# Shaping a nanobody against a HicA toxin

The binder covers a patch where the two ends of the target chain meet, mixing charged side chains on helices with hydrophobic ones on neighboring loops. The target is a bacterial addiction module toxin of the HicA family, and the binder is a nanobody.

Target sequence: MAKLPVISGAEAVKTFERAGWRRDRQRGSHVVMLKKGEMASLSVPQHRELAPGTLRSLIRAARMTVDEFADLL

Starting nanobody: QVQLQESGGGLVQAGSSLRLACAATGSNASKIPRGWYRQAPGKQRGMVAIIGKRGHTYYADSVKGRFTISRDNAKNTVYLQMNSLKPEDTATYYCHAHDLTQTRGRLRRDDYWGQGTQVTVSS

The two are predicted to dock like this:
């Protein structure tokens, strides 16, 4: 089982971009991301350190495993 | 220090195939080659393909189904098989590796790049 990484919102956005998500817009302190073929969007807070629950929820919404996400860091 | 050495580029006609290789040399085996990026004149360097330490692969939409990334850990080498090449694939292709370290809870990422190999696809 891969450990959930401790990363910033900016690092998470870059990792999701490597997984094929692209920035759509920014709403306040959140970056909204879309991916072709995915019904859900991601709303990534731009904190210096993401709460673990928030990151885990984002990874799940992206339909990724923690292992897949960590591979793209 | 890690050095990344690309090979296999060249001039080919549209519809042809090429196989790029990227070997890591030097004293730091933790910096295994992990991806290919490309840059055409006047454009930003963009991701083409990534292979993670656990073997997960990711591709840019423009190359899916045509390009395949693979890894030979014994040789510290990553390959990019490029099939059905198009003129828009013309670019300098760069091999990429990175080192991730965590110090006092902070993630640091050091990126290493090859010098690039030219791929030119004529119509």
């Amino acid at each position: 089982m891969a450990k959930l990484p401790v990363i910033s919102g900016a690092e998470a956005v870059k990792t999701f971009e490597r997984a094929g998500w692209r920035r759509d817009r920014q709403r306040g302190s959140h970056v909204v991301m879309l991916k072709k073929g995915e019904m859900a969007s991601l709303s990534v807070p731009q904190h210096r350190e993401l709460a673990p629950g928030t990151l885990r929820s984002l990874i799940r919404a992206a339909r990724m495993t923690v292992d897949e996400f960590a591979d793209l860091l | 220090q890690v050095q990344l050495q690309e090979s296999g580029g060249g001039l080919v006609q549209a519809g042809s195939s090429l196989r790029l290789a990227c070997a890591a040399t030097g004293s730091n085996a933790s910096k295994i080659p992990r991806g290919w990026y490309r840059q055409a004149p006047g454009k930003q360097r963009g991701m083409v393909a990534i292979i993670g330490k656990r073997g997960h692969t990711y591709y840019a939409d423009s190359v899916k189904g045509r390009f395949t990334i693979s890894r030979d850990n014994a040789k510290n080498t990553v390959y990019l098989q490029m099939n059905s090449l198009k003129p828009e694939d013309t670019a300098t292709y760069y091999c990429h590796a990175h080192d991730l370290t965590q110090t006092r809870g902070r993630l640091r990422r050091d990126d290493y790049w090859g010098q690039g190999t030219q791929v030119t696809v004529s119509s």

All structures and binding effects here are computed, and only experiments could confirm them. Numbering is sequential along each chain, and residues belong to the binder unless assigned to the target. Each variant is built on, and compared with, the running best, initially the starting nanobody.

## 1. Gly52His/Arg54His/Gly55Pro

In CDR2, both glycines graze target Asp71, while Arg54 forms salt bridges with target Asp67 and Asp71. What do these replacements do?

Prediction: The calculation strongly disfavors the variant and finds no reliable binding position. Lost charge pairing and a stiffer, more crowded loop may both contribute.

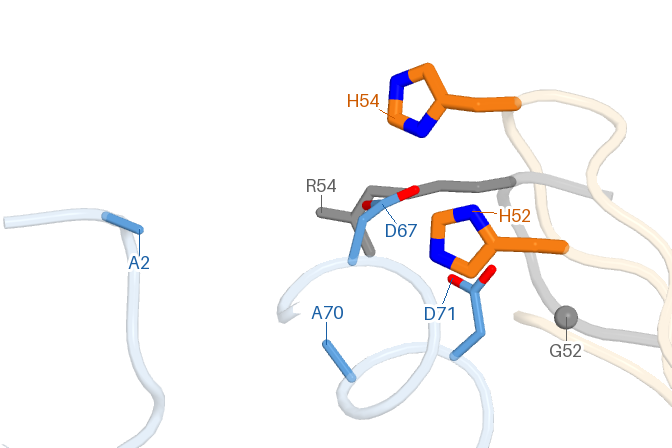
Arg54His and Gly52His near target Asp67 and Asp71, with old side chains gray, new ones orange and target residues blue. In every panel, a dashed line is a polar contact in that particular model; the text follows the consensus of the predictions, so the two can differ.

## 2. Gly52Asn/His56Tyr/Tyr58Val

Near Gly52, His56 rests against target Asp67, Glu68 and Asp71, while Tyr58 contacts target Glu68 and Leu72. How does this set fare?

Prediction: Predicted binding is greatly reduced, with no dependable placement. Losing the hydrogen bonds of His56 and Tyr58 may be partly responsible.

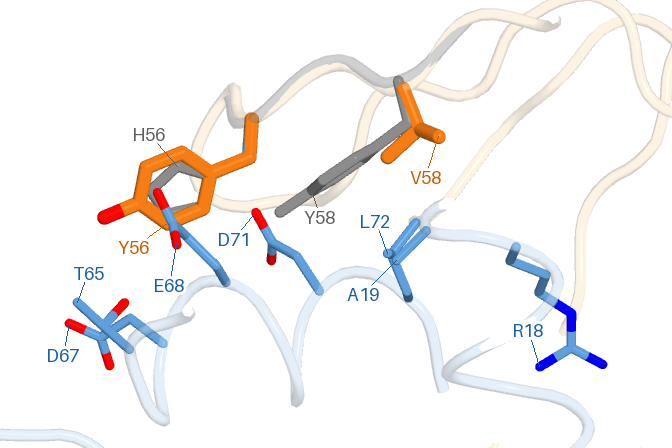
His56Tyr and Tyr58Val, overlaid on the earlier pose, near target Glu68, Asp71 and Leu72.

## 3. His98Arg/Gln102Arg/Gly105Thr

In CDR3, His98 hydrogen-bonds to the backbone of target Leu73, Gln102 brushes target Val6, and Gly105 has no lasting contact. What follows from replacing them?

Prediction: The variant is predicted to bind more tightly and becomes the running best. Arg98 keeps the hydrogen bond, and Leu107 now lies against target Pro5. Target Leu73 ends the chain, so its terminal carboxylate may welcome positive charge, even though Arg98 and Arg102 approach the positive target residues Arg18 and Lys3, respectively.

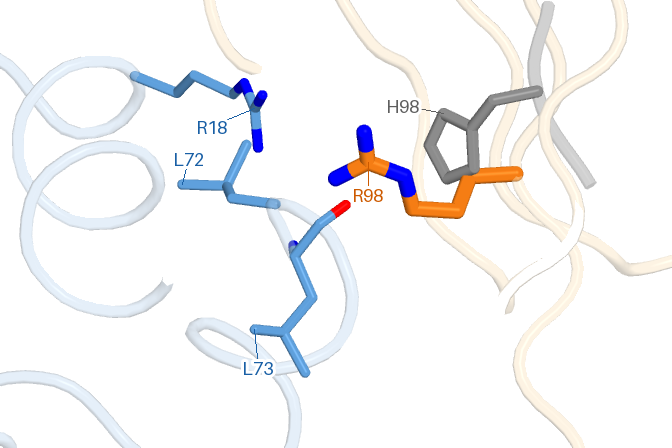
His98Arg beside target Arg18, Leu72 and Leu73.

## 4. Gly52Asn/Arg102Gln/Arg109Lys

Gly52 skims target Asp71, Arg102 lies near target Lys3, and Arg109 forms a salt bridge with target Glu11. How does binding respond?

Prediction: Much weaker binding is predicted. Asn52 gains a hydrogen bond to target Asp71, but Lys109 makes no salt bridge and Ile50 loses its packing against target Leu72. The losses appear to outweigh the gain.

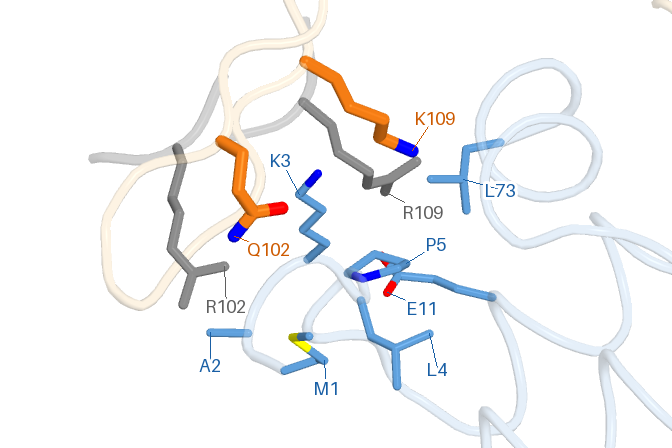
Arg109Lys and Arg102Gln with target Lys3, Glu11 and Leu73.

## 5. Arg54Gly/Tyr58Phe/Arg102Ile

Arg54 pairs with target Asp67, Tyr58 hydrogen-bonds to target Asp71, and Arg102 neighbors target Lys3. What if all three lose their polar groups?

Prediction: Predicted binding is reduced. The binder shifts, with Phe58 against target Glu68 and Leu72, and Ile102 against target Pro5. This packing probably cannot repay the lost salt bridge and hydrogen bond.

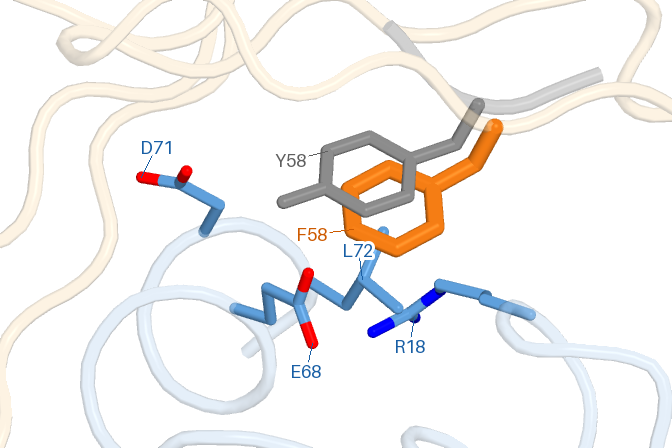
Tyr58Phe among target Glu68, Asp71 and Leu72.

## 6. Gly52Arg/His56Gly

Both old residues lightly touch target Asp71, and His56 also grazes target Glu68. What does redistributing their bulk do?

Prediction: The pair is strongly disfavored by the calculation, and no trustworthy complex emerges. Arginine may not fit at position 52 despite the nearby acid, while Gly56 may loosen the loop.

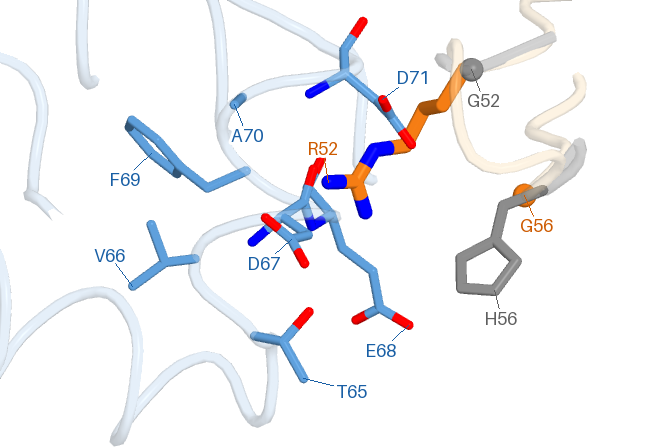
Gly52Arg and His56Gly, overlaid on the earlier pose, near target Glu68 and Asp71.

## 7. Pro33Ile/Arg98Leu/Arg109Glu

Pro33 in CDR1 leans on target Asp71, Arg98 holds target Leu73, and Arg109 pairs with target Glu11. How do these replacements compare?

Prediction: The variant is predicted to bind far more weakly and cannot be placed reliably. Glu109 would likely repel target Glu11, and the Leu98 side chain cannot donate a hydrogen bond.

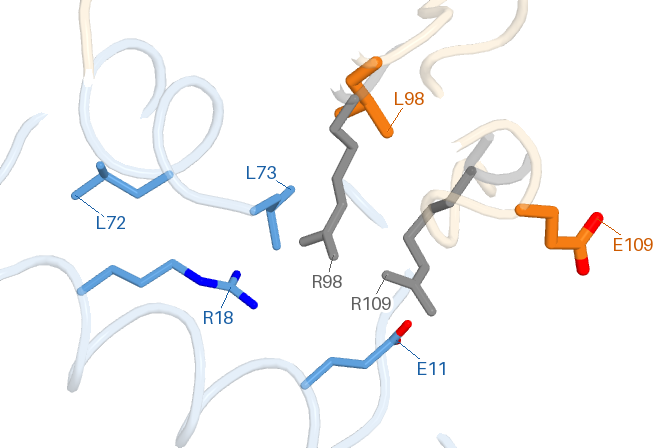
Arg98Leu and Arg109Glu, overlaid on the earlier pose, near target Glu11 and Leu73.

## 8. His56Lys/Leu107Gln/Asp110Ile

His56 grazes target Glu68 and Asp71, Leu107 rests on target Pro5, and Asp110 has no regular partner on the target. What is the combined effect?

Prediction: Predicted binding is improved, making this the running best. Lys56 forms a salt bridge with target Glu68, while Gln107 and Arg102 hydrogen-bond to the backbones of target Val6 and Leu4, respectively. These polar links plausibly help, though no single replacement can be credited.

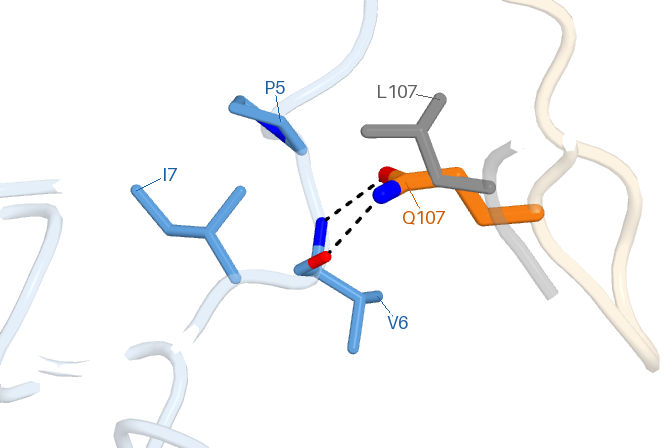
Leu107Gln alongside target Pro5, Val6 and Ile7.

## 9. Arg54Lys/Tyr58His/Leu100Ile

Arg54 pairs with target Asp67, Tyr58 spans target Glu68, Asp71 and Leu72, and Leu100 brushes target Pro5 and Leu73. Do related side chains make a difference?

Prediction: The calculation disfavors them. Lys54 keeps the salt bridge and His58 the hydrogen bond to target Asp71, but the smaller ring no longer rests on target Glu68, and Ile100 loses contact. Thinner packing may be the cause.

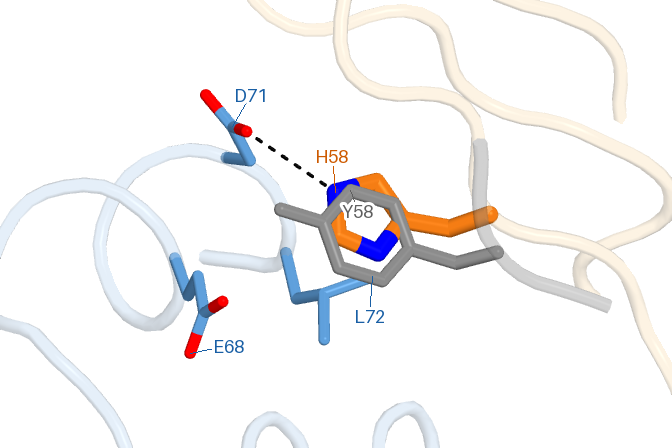
Tyr58His beside target Glu68, Asp71 and Leu72.

## 10. Tyr58Arg/Arg102Ile

Tyr58 lies on the target helix, hydrogen-bonded to its Asp71, and Arg102 bonds to the backbone of target Leu4. What happens when both change?

Prediction: Predicted binding is sharply reduced, leaving the binder's position uncertain. A flexible arginine probably substitutes poorly for the flat tyrosine ring, although Ile102 may contribute.

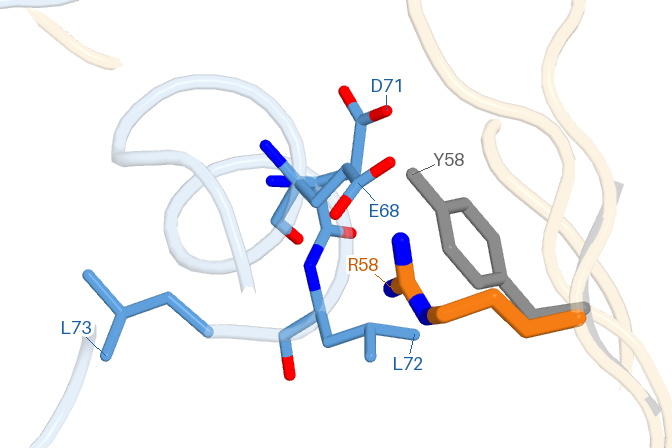
Tyr58Arg, overlaid on the earlier pose, near target Glu68, Asp71 and Leu72.

## 11. Gly52Leu/Arg102Lys/Arg109Glu

The old residues meet target Asp71, Leu4 and Glu11, respectively. Where does this combination lead?

Prediction: Far weaker binding is expected, and no convincing arrangement appears. Crowding at position 52 and charge reversal opposite target Glu11 are plausible causes.

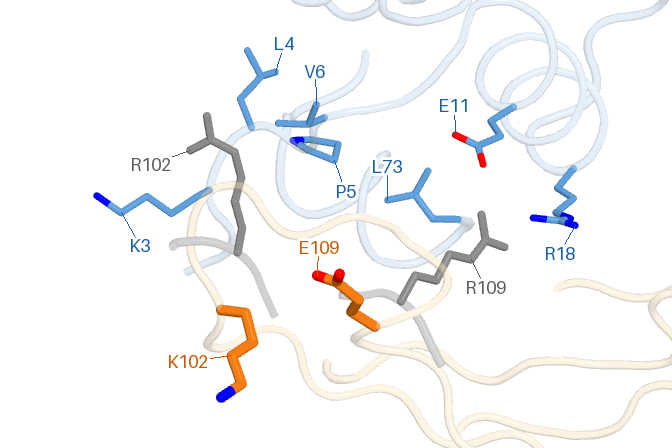
Arg102Lys and Arg109Glu with target Leu4 and Glu11.

## 12. Asn28Asp/Asp111Arg

Neither Asn28 in CDR1 nor Asp111 in CDR3 consistently touches the target. Do their charges matter?

Prediction: The calculation favors this variant, which becomes the running best. Asp28 stays out of contact, while Arg111 hydrogen-bonds to the backbone of target Leu73. Arg111 now lies near target Arg18, and Arg98 no longer does. An extra hold on the target's chain end may outweigh that repulsion.

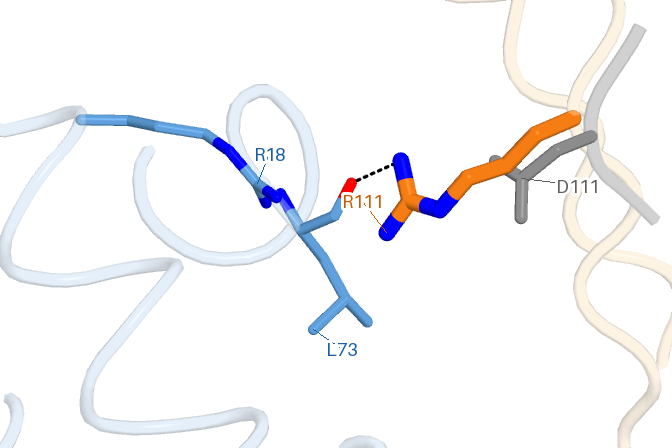
Asp111Arg near target Arg18 and Leu73.

## 13. Gly52His/Arg102Gln/Arg111Ser

Gly52 skims target Asp71, Arg102 rests against target Lys3, and Arg111 bonds to target Leu73. What comes of replacing them?

Prediction: Predicted binding is greatly reduced, without a credible bound structure. Bulk at position 52 is again suspect, and serine is probably too short to reach target Leu73.

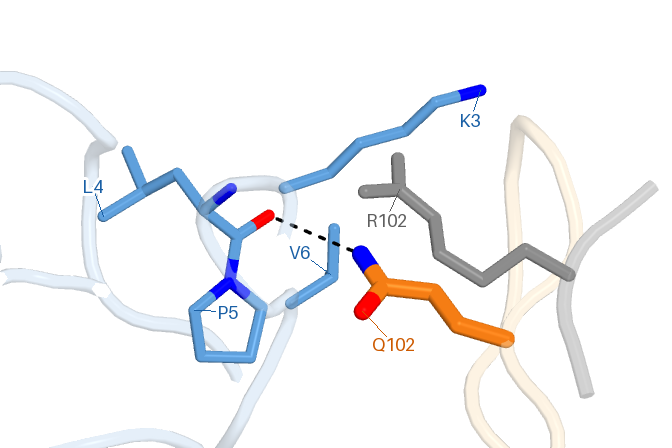
Arg102Gln near target Lys3, Leu4 and Pro5.

## 14. Pro33Ser/Arg109Pro/Arg111Gly

Pro33 sits against target Asp71, both arginines contact target Leu73, and Arg109 also pairs with target Glu11. How do smaller residues fare?

Prediction: They are disfavored by the calculation. The binder shifts, losing the salt bridge and the backbone hydrogen bonds from Arg111, Lys53 and Gln107, plus that from Arg98 to target Ala70. The replaced residues may therefore help align the wider interface.

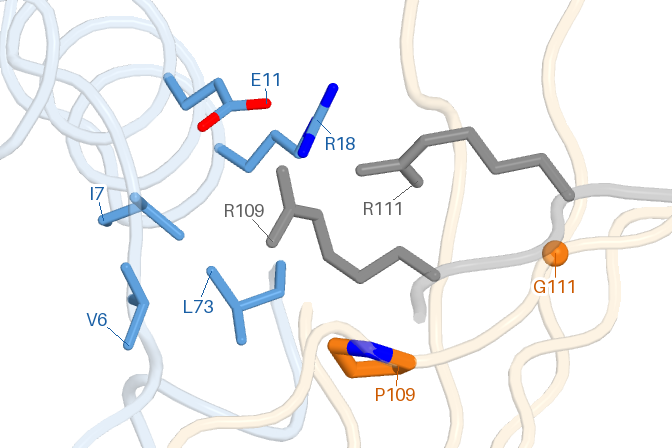
Arg109Pro and Arg111Gly with target Glu11, Arg18 and Leu73.

## 15. Thr57Gln/Arg104Ala/Arg108Lys

Thr57 in CDR2 and these two CDR3 arginines make no persistent target contact. Does replacing them register?

Prediction: Predicted binding is essentially unchanged, and variant 12 remains the running best. The new side chains also stay clear of the target, which likely explains the tolerance.

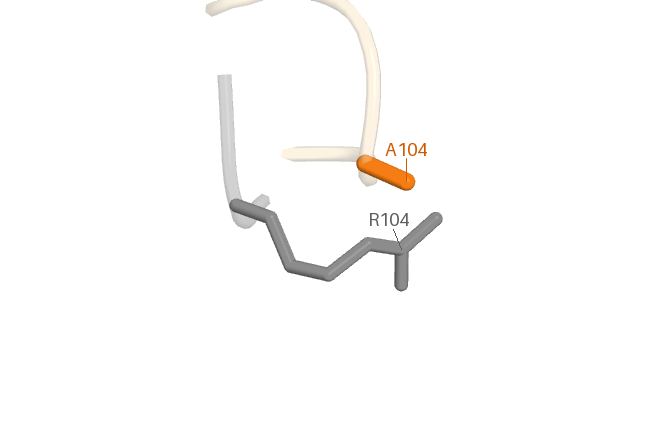
Arg104Ala, with the old binder overlaid on the new pose and no target residue close enough to draw.

## 16. Asp99Glu/Thr101Glu

These CDR3 residues also lack stable target contacts. What do two glutamates do here?

Prediction: The variant is predicted to bind more weakly. Neither glutamate engages the target, but Arg98 moves a backbone hydrogen bond from target Ala70 to target Leu72 and approaches target Arg18. This suggests an indirect effect through loop shape or charge.

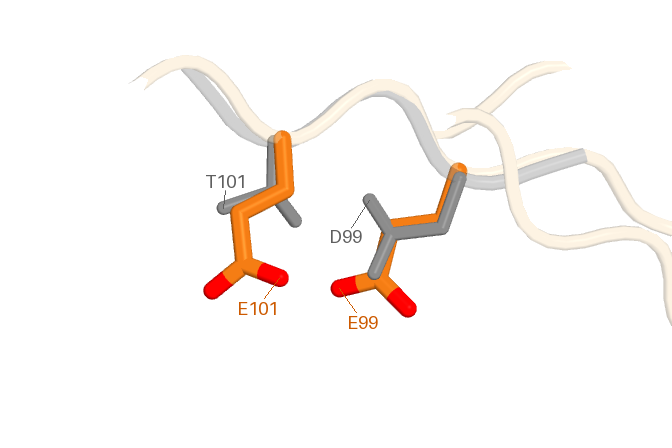
Asp99Glu and Thr101Glu, with no target residue close enough to draw.

## 17. Thr101Glu/Arg108Lys

Neither old residue maintains contact with the target. How does this pairing behave?

Prediction: Weaker binding is predicted. Both positions remain out of contact, but Gln107 loses its packing against target Val6 and the charge of Arg102 nears that of target Lys3. Glu101 is the likelier cause, since Lys108 is tolerated in variant 15.

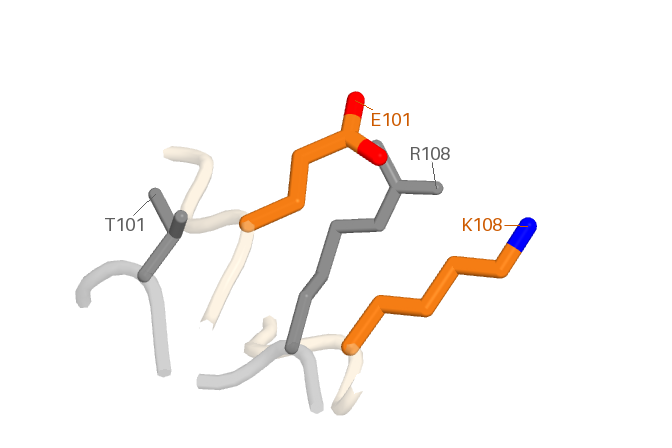
Thr101Glu and Arg108Lys, with no target residue within drawing range.

## 18. Arg54Pro/Arg98Lys/Arg102Gln

Arg54 now only grazes target Asp67, Arg98 bonds to the backbones of target Ala70 and Leu73, and Arg102 touches target Lys3. What if all three arginines go?

Prediction: Predicted binding is reduced. Lys98 keeps both bonds and Gln102 bonds to target Leu4, but Pro54 makes no lasting contact and Pro33 no longer rests on target Asp71. Proline may distort CDR2, though the contacts do not settle the cause.

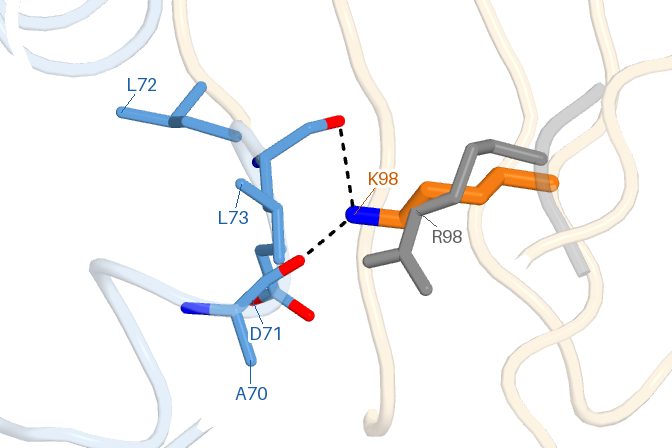
Arg98Lys beside target Ala70 and Leu73.

## The overall best design

Variant 12, which also carries the replacements of variants 3 and 8, is the overall best. It is predicted to bind much more tightly than the starting nanobody, with a confidently modelled interface.

Final sequence: QVQLQESGGGLVQAGSSLRLACAATGSDASKIPRGWYRQAPGKQRGMVAIIGKRGKTYYADSVKGRFTISRDNAKNTVYLQMNSLKPEDTATYYCHARDLTRTRTRQRRIRYWGQGTQVTVSS

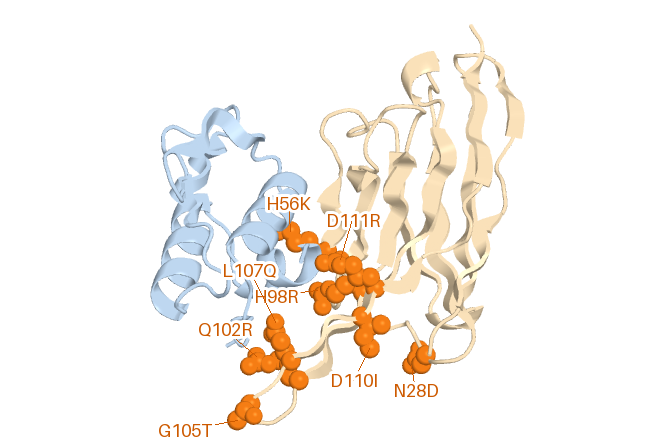
The final complex, with the target pale blue, the binder pale orange and side chains that differ from the start as orange spheres.

## What this target wants

Along the target's acidic helix, the predictions favor positive Lys56 opposite target Glu68, and the ring and hydroxyl of Tyr58 at target Asp71 and Leu72. Pro33 and Ile50 add nonpolar packing, and Lys53 a backbone hydrogen bond.

In CDR3, they favor long hydrogen-bond donors: Arg98 and Arg111 at target Leu73, Arg109 at target Glu11, and Gln107 at the backbone of target Val6.

They argue against enlarging Gly52, replacing Tyr58, Arg54, Pro33 or Arg109, and placing glutamate at position 101. Because every variant combines replacements, these preferences for single positions remain inferences.